The starting design was a 123-residue nanobody set against a mostly helical surface of a polymerase nucleotidyl transferase domain-containing protein from Arsenicibacter rosenii, possibly just one domain of it. All structures and binding effects here were predicted by computation, and none was measured in a laboratory.

Target sequence: MHPIVEQKMASLKQLCEAHKIKSMYLFGSAVDGTFNEQRSDIDFLVRFQDGLRPEEAGQHLLTLQCELEDLFSRKVDLMIERPFRNPYFANSVEATKQMIYAA

Starting nanobody: QVQLQESGGGLVQPGGSLRLSCAASGDVSSIKIVGWYRQAPGHQRELVAVKGRGGSTMYTESVKGRFTISRDNARKMVYLQMNSLKPEDTAVYYCNALTERYASPTDEEYNYWGQGTQVTVSS

This is the structural model for those sequences.
Amino acid sequence: MHPIVEQKMASLKQLCEAHKIKSMYLFGSAVDGTFNEQRSDIDFLVRFQDGLRPEEAGQHLLTLQCELEDLFSRKVDLMIERPFRNPYFANSVEATKQMIYAA
Amino acid sequence: QVQLQESGGGLVQPGGSLRLSCAASGDVSSIKIVGWYRQAPGHQRELVAVKGRGGSTMYTESVKGRFTISRDNARKMVYLQMNSLKPEDTAVYYCNALTERYASPTDEEYNYWGQGTQVTVSS
């Protein structure tokens, strides 16, 4: 994983606890060695802990994305883990994803 | 420790605009995230827009491109500019503030709410 993420792991873990995250994966350029420090977004996949209603999960998703953008001072793509319709995107995610948090 | 008071709700025709205001008082410097929520009759309260301390803004999908959250720190105000209003936007709108970075936005602790302001979009 790229040092920009590694250096913030303690804060990231606190945010994951606060937002009821069951698991979080890093994927894309922050894992595959193509990260551009001036232009790259940071890409995360998340699953929420069991028992959250969809509107609660939505609150956590949108709020956590704001906090992660503040933490990393850059754009963050935060997605809920699900089957992806584009097979090239799905293969890219599977090839690069790295678990960085588990509750 | 934080008090929030909304204003600017009212009756508007479809396609119209409203600007909601939220005056914050008390320990305003402790606010990390501000947001607007809404609740229509028979529905659960839903997040509409959120603005983080670092300036990031996020919106629920149904309002993207139509609503804008903003914050004026000097005046201690939070705004929701609502354009292109639709009948489905009819709800009570609540201002929200979260005062702890690592607190859950769904817990009662560290979350502060205004009294709500009614927005009605006539069909």

Numbering runs sequentially along each chain and follows no antibody scheme. The nanobody's CDR2 lay along the target helix running from Leu62 to Glu69, with Ile33 of CDR1 against the target's Glu67. Framework residues Tyr37, Gln44 and Leu47 covered the target's Arg53, Glu55, Gln59 and Leu62. CDR3 reached from the target's Asp70 and His60 across to another helical stretch bearing Gln14, Leu15 and His19. Each trial mutated the nanobody's best version so far, called the parent sequence, and was compared with it.

The first trial, Y102L, greatly reduced predicted binding. This CDR3 tyrosine had rested against the target's Gln14 and Leu15, and with leucine there the nanobody had no reliable placement. A shorter aliphatic side chain probably could not replace the broad ring and its hydroxyl.

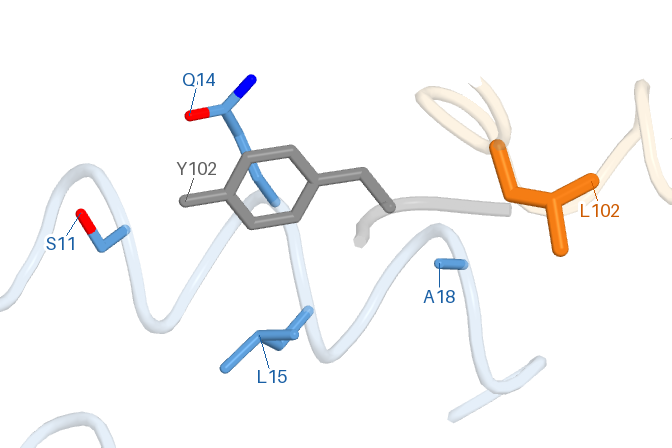
Y102L overlaid on the parent's pose near the target's Gln14 and Leu15, with the old side chain gray, the new one orange and target residues blue. Dashes in these pictures mark polar contacts in a single prediction; some don't hold up in repeat predictions, and the text doesn't count them.

With G52F, predicted binding fell sharply. Gly52 in CDR2 had only grazed the target's Cys66, and the variant gave no dependable binding geometry. The space beside that helix may have been too tight for a phenyl ring.

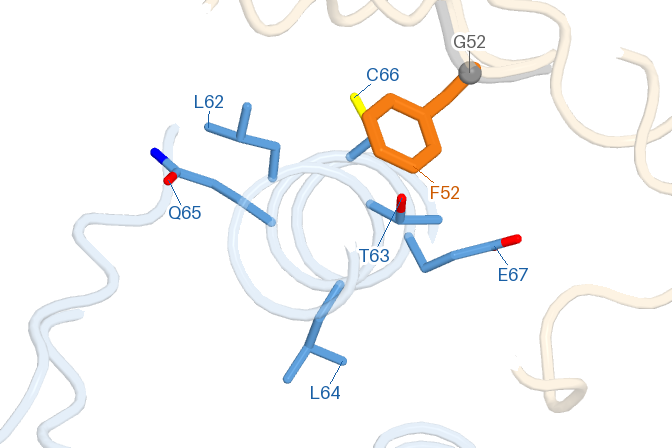
G52F overlaid on the parent's pose beside the target's Thr63, Cys66 and Glu67.

P105F also brought a large reduction in predicted binding. Pro105 in CDR3 had nestled among the target's His19, His60 and Thr63, whereas the mutant's position was uncertain. Phenylalanine adds bulk and removes proline's backbone constraint, and either could have disturbed the fit.

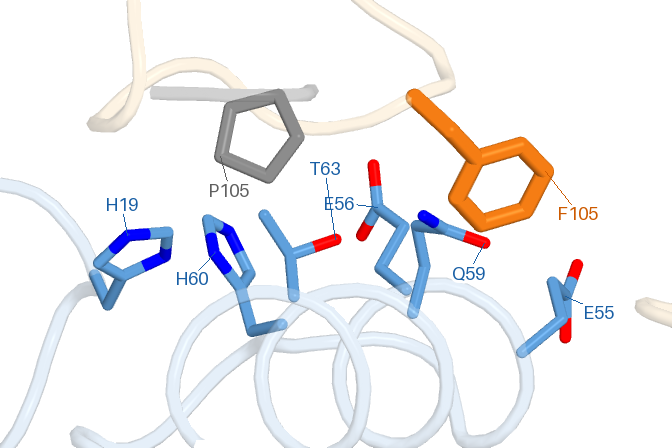
P105F with the target's His19, His60 and Thr63.

For G52D+S56E+Y59E, all in CDR2, predicted binding was strongly reduced. Ser56 had touched the target's Cys66 and hydrogen-bonded to Glu69, while Gly52 and Tyr59 were marginal contacts. No convincing complex emerged. Added negative charge near the target's Glu69 and Asp70 was a plausible cause, though no single mutation could be blamed.

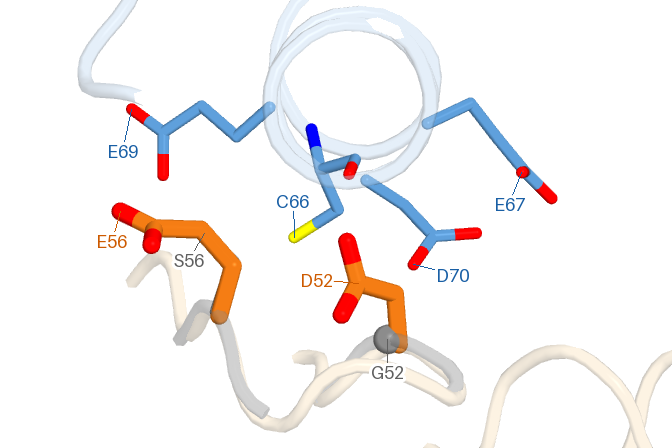
S56E and G52D overlaid on the parent's pose near the target's Cys66, Glu69 and Asp70.

T106R reduced predicted binding by a wide margin. Thr106 in CDR3 had contacted the target's Glu56 and hydrogen-bonded to His60. Arginine might seem a natural partner for that glutamate, but the variant found no clear pose, perhaps because the side chain was too long.

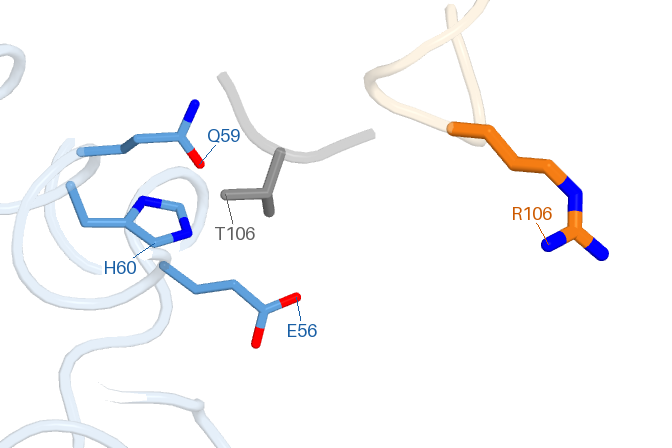
T106R overlaid on the parent's pose near the target's Glu56 and His60.

After G54Y, predicted binding was far lower. Gly54 in CDR2 had sat just within reach of the target's Asp70, and the tyrosine variant could not be placed with confidence. Glycine allows backbone angles that other residues resist, which this loop may have needed.

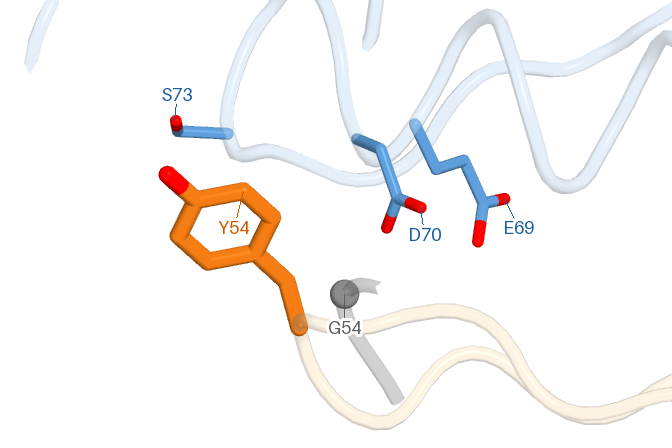
G54Y with the target's Glu69, Asp70 and Ser73.

I33L improved predicted binding and became the parent sequence. In CDR1, isoleucine had met only the target's Glu67, while leucine reached Thr63 as well. Moving the side-chain branch outward apparently gave a closer fit to the helix. The nanobody's Val50 also gained contact with Thr63, its Pro105 met Gln59, and its Arg53 backbone hydrogen-bonded to Asp70, although its Arg101 lost a salt bridge to that aspartate.

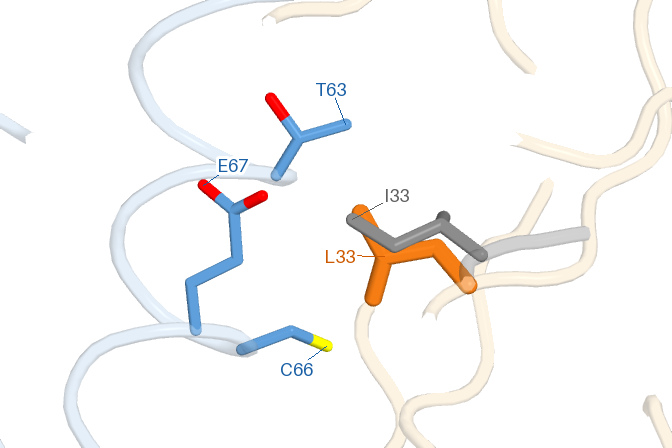
I33L with the target's Thr63, Cys66 and Glu67.

L33T+Y102F+S104A left predicted binding much reduced. In the parent sequence, Leu33 covered the target's Thr63 and Glu67, Tyr102 hydrogen-bonded to Ser11, and Ser104 in CDR3 hydrogen-bonded to the Ala18 backbone. The mutations shortened the leucine and removed both hydroxyls, and no trustworthy pose remained. Their separate effects were unresolved.

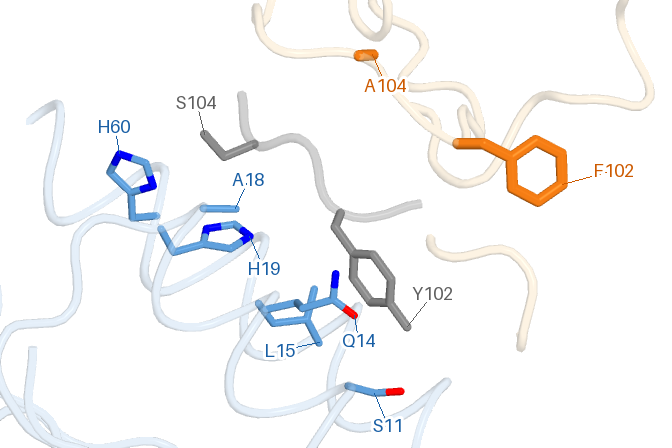
Y102F and S104A overlaid on the parent's pose near the target's Ser11, Leu15 and Ala18.

Predicted binding improved with G52S, which was carried forward. Where glycine had only brushed the target's Cys66 and Asp70, serine sat against the cysteine and hydrogen-bonded to the aspartate. The nanobody's Arg53 backbone gave up its bond to Asp70, and its Val50 gained contact with Leu62. Given the phenylalanine result, this site seemed to suit a small hydrogen-bond donor.

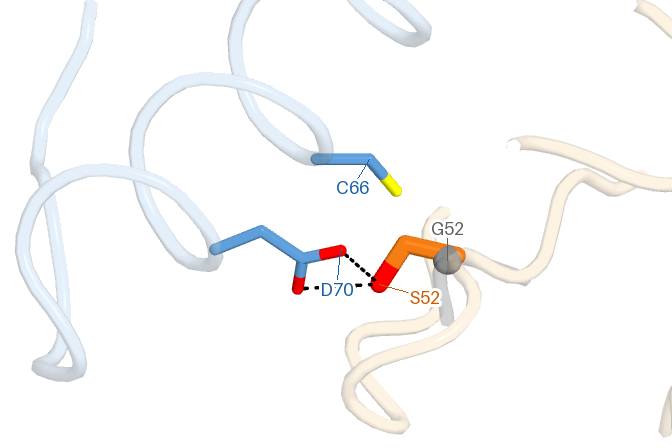
G52S with the target's Cys66 and Asp70.

T106D reduced predicted binding. Threonine in this parent sequence lay against the target's His60. Aspartate instead formed a salt bridge with Lys20, in a target loop, but also came close to the negatively charged Glu56, and the nanobody's Ser104 lost its bond to Ala18. Those costs may have outweighed the new ion pair.

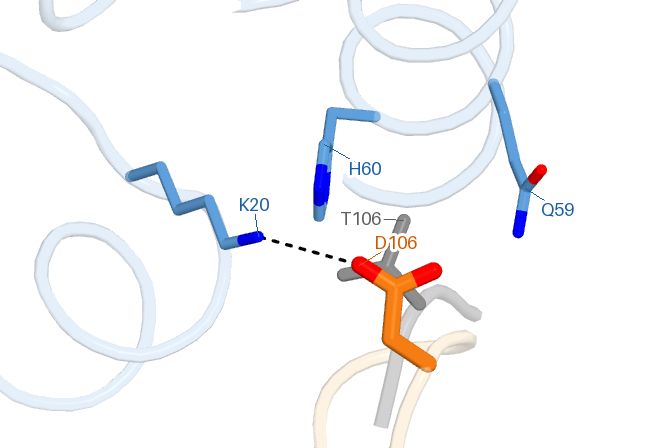
T106D with the target's Lys20, Gln59 and His60.

The combination K32Y+S104P+T106D cut predicted binding substantially. In CDR1, Tyr32 packed against and hydrogen-bonded to the target's Glu67, where lysine had made no stable contact, and the nanobody's Tyr37 gained a hydrogen bond to Gln59. However, Pro104 lost serine's hold on Ala18 and His19, and Asp106 left His60 while scarcely reaching Lys20. The CDR3 losses presumably dominated.

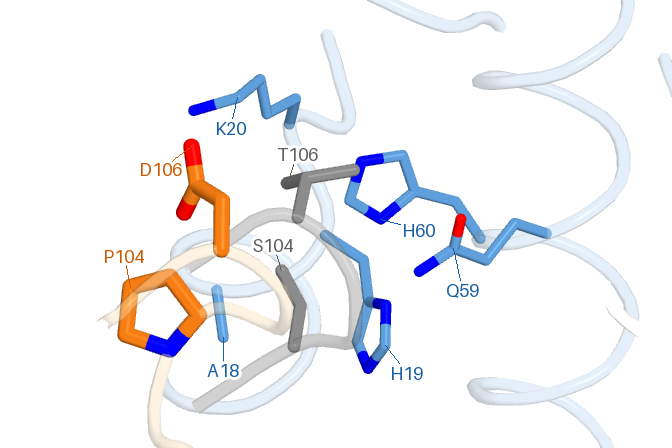
T106D and S104P with the target's Ala18, His19, Lys20 and His60.

With L98V, predicted binding was reduced. Leu98 in CDR3 had only skimmed the target's Glu67, and valine made no lasting contact. Farther away, the nanobody's Gln44 lost contact with Glu55 and its Val50 with Leu62. The local contacts explained little, though leucine may have supported the surrounding structure.

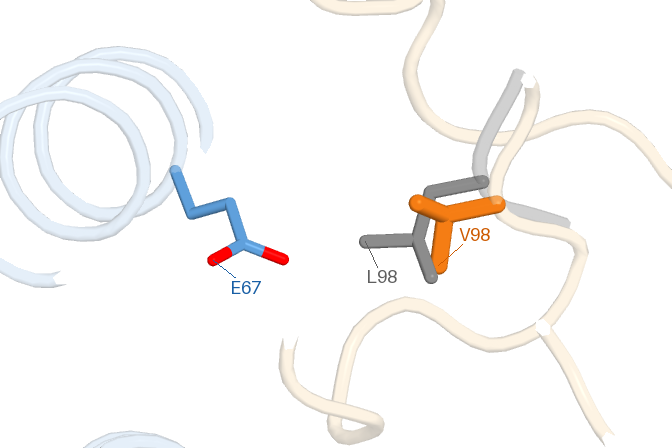
L98V with the target's Glu67.

V28I left predicted binding essentially unchanged and was not kept. Neither side chain at this CDR1 position engaged the target consistently. The nanobody's Ser104 picked up packing against Ala18, with no evident benefit.

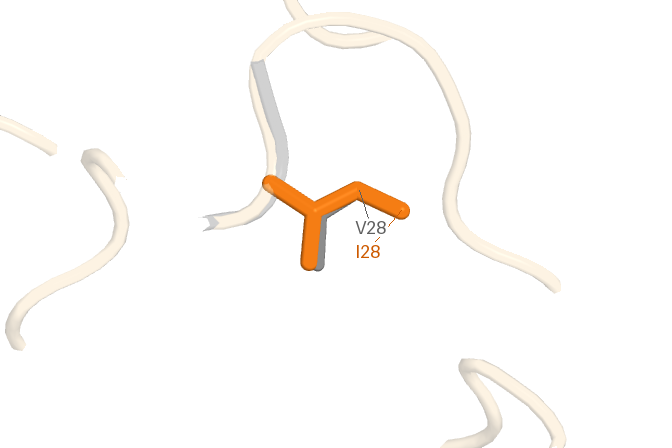
V28I, with no target residue close enough to be drawn.

S104P alone caused a steep reduction in predicted binding. Serine had hydrogen-bonded to the target's Ala18 backbone and touched His19, whereas proline, which cannot donate a hydrogen bond, only packed against Ala18. The nanobody shifted, parting its Tyr102 from Ser11 and its Val50 from Leu62. The lost bond, a stiffer loop or both could have been responsible.

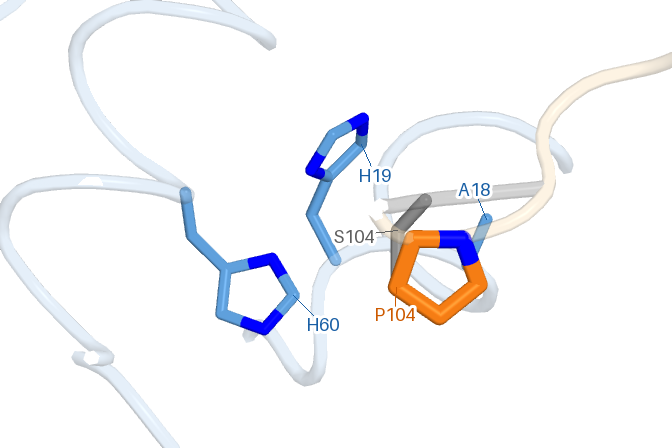
S104P with the target's Ala18, His19 and His60.

For R101M, predicted binding was greatly reduced. Arg101 in CDR3 had made only glancing contact with the target's Leu15 and Glu67. Methionine packed against Glu67, but the nanobody's Val50, Ser56 and Pro105 lost packing against Leu62, Glu69 and Gln59, respectively. A positive charge near this acidic helix may have helped even without a steady salt bridge.

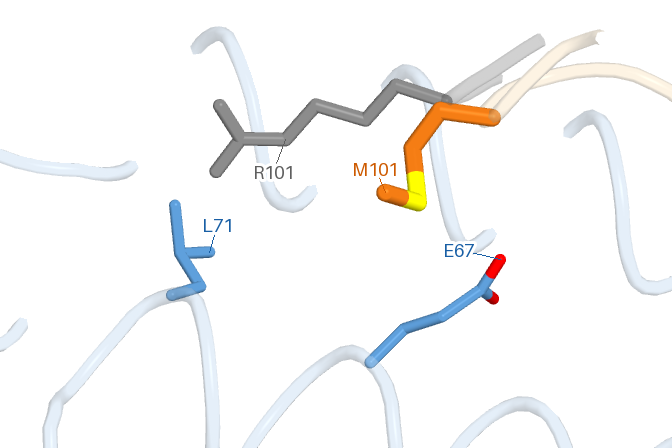
R101M with the target's Glu67 and Leu71.

S104T lowered predicted binding. Threonine touched the target's Ala18, His19 and His60, but lacked serine's hydrogen bond to the Ala18 backbone. Its extra methyl group may have turned the hydroxyl away. As with proline, new packing did not appear to replace that bond.

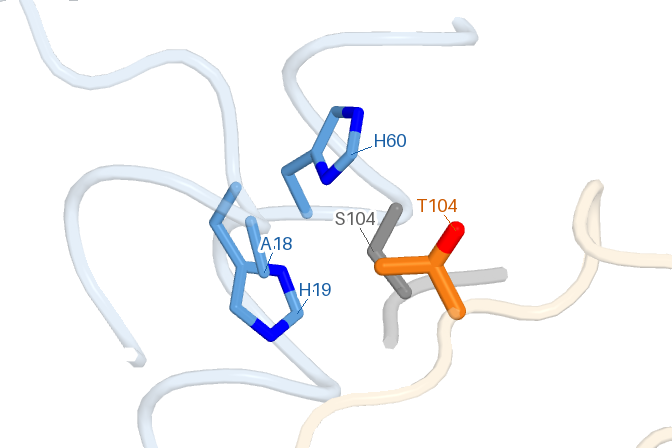
S104T with the target's Ala18, His19 and His60.

Predicted binding dropped heavily with S56M. Methionine traded serine's contact with the target's Cys66 and hydrogen bond to Glu69 for packing along Glu69, Asp70 and Ser73. The nanobody's Arg101 gained salt bridges to Glu67 and Asp70, yet its Leu33 left Glu67, Val50 left Leu62, and Ser104 lost the Ala18 bond. The longer side chain seemed to unsettle the wider interface.

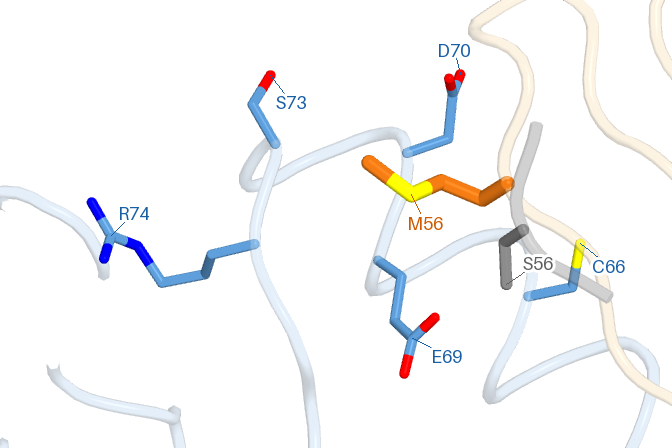
S56M with the target's Cys66, Glu69, Asp70 and Ser73.

G54K+L98N+R101W severely reduced predicted binding. By then the Gly54 backbone hydrogen-bonded to the target's Asp70, while Leu98 and Arg101 lay at the fringe of Glu67. The variant had no well-defined pose. Other single mutations at each position had been unfavorable, so any of these could have contributed.

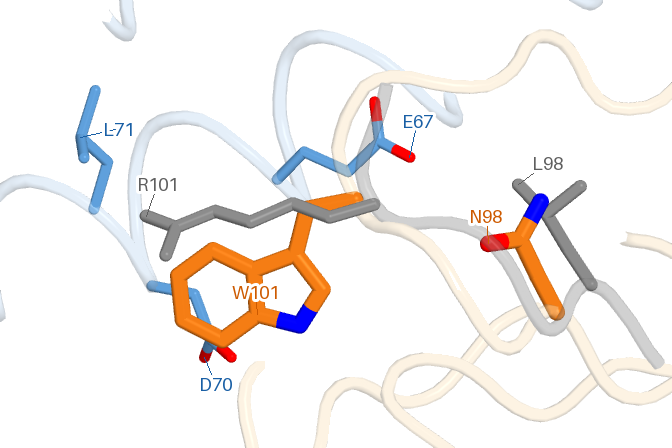
R101W and L98N with the target's Glu67, Asp70 and Leu71.

M58A+E100G+T106D improved predicted binding and was adopted. In CDR2, Ala58 kept methionine's contact with the target's Leu62 but released Gln65 and Cys66. Position 100 in CDR3 made no steady contact before or after. Asp106 again paired with Lys20 and stayed near Glu56, but now also hydrogen-bonded to His60. The nanobody's Ser104 kept its bond to Ala18 and packed against it, and its Lys32 gained a salt bridge to Glu67. Less bulk at 58, or less charge and more flexibility at 100, might have allowed this arrangement. Since T106D alone had been unfavorable, the gain could be credited only to the combination.

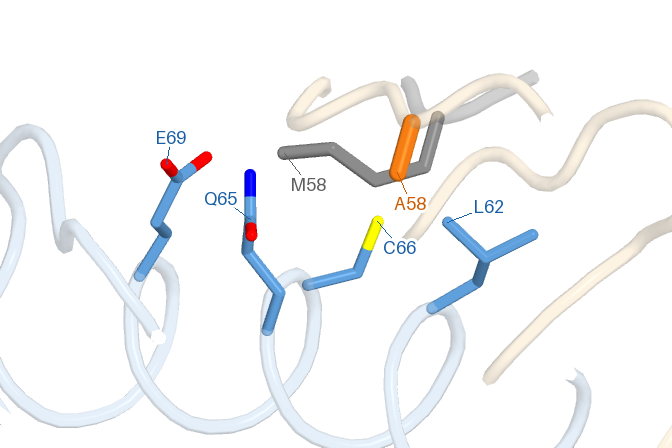
M58A with the target's Leu62, Gln65 and Cys66.

That was the best design overall, carrying I33L+G52S+M58A+E100G+T106D. Its predicted binding was greatly improved over the start, and its interface was modelled with confidence.

Final nanobody: QVQLQESGGGLVQPGGSLRLSCAASGDVSSIKLVGWYRQAPGHQRELVAVKSRGGSTAYTESVKGRFTISRDNARKMVYLQMNSLKPEDTAVYYCNALTGRYASPDDEEYNYWGQGTQVTVSS

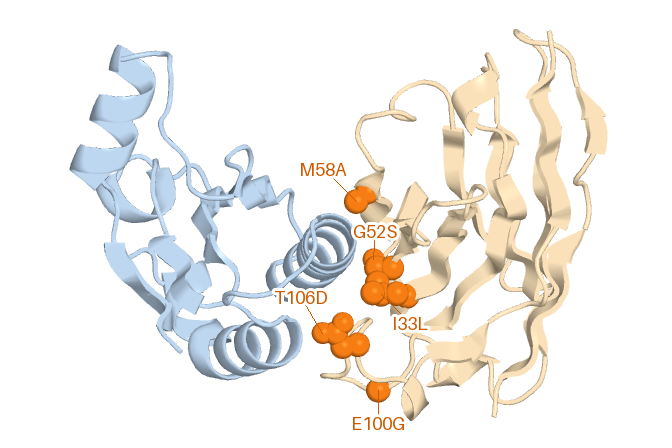
The whole final complex, with the target pale blue, the nanobody pale orange and side chains that differ from the start as orange spheres.

Along the target's Gln59 to Asp70 helix, the predictions favored modest hydrophobic side chains beside small hydrogen-bond donors. The nanobody's Leu33 covered Thr63 and Glu67, its Leu47, Val50 and Ala58 gathered around Leu62, and its Tyr37 met Gln59. For the target's acidic Glu69 and Asp70, they favored serines at nanobody positions 56 and 52 and glycine at 54. Lys32 gave the final design a partner for Glu67, and Arg101 and Leu98 were worth keeping despite their light contacts.

In CDR3, the predictions favored tyrosine at 102 against the target's Ser11, Gln14 and Leu15, serine at 104 for the Ala18 backbone, and proline at 105 against Gln59 and Thr63. Aspartate at 106, between the target's Lys20 and His60, was favored only alongside Ala58 and Gly100. They argued against bulky replacements at nanobody positions 52, 54, 56, 105 and 106, against clustering acidic residues in CDR2, and against giving up the hydrogen bonds of Ser56 or Ser104 for extra packing.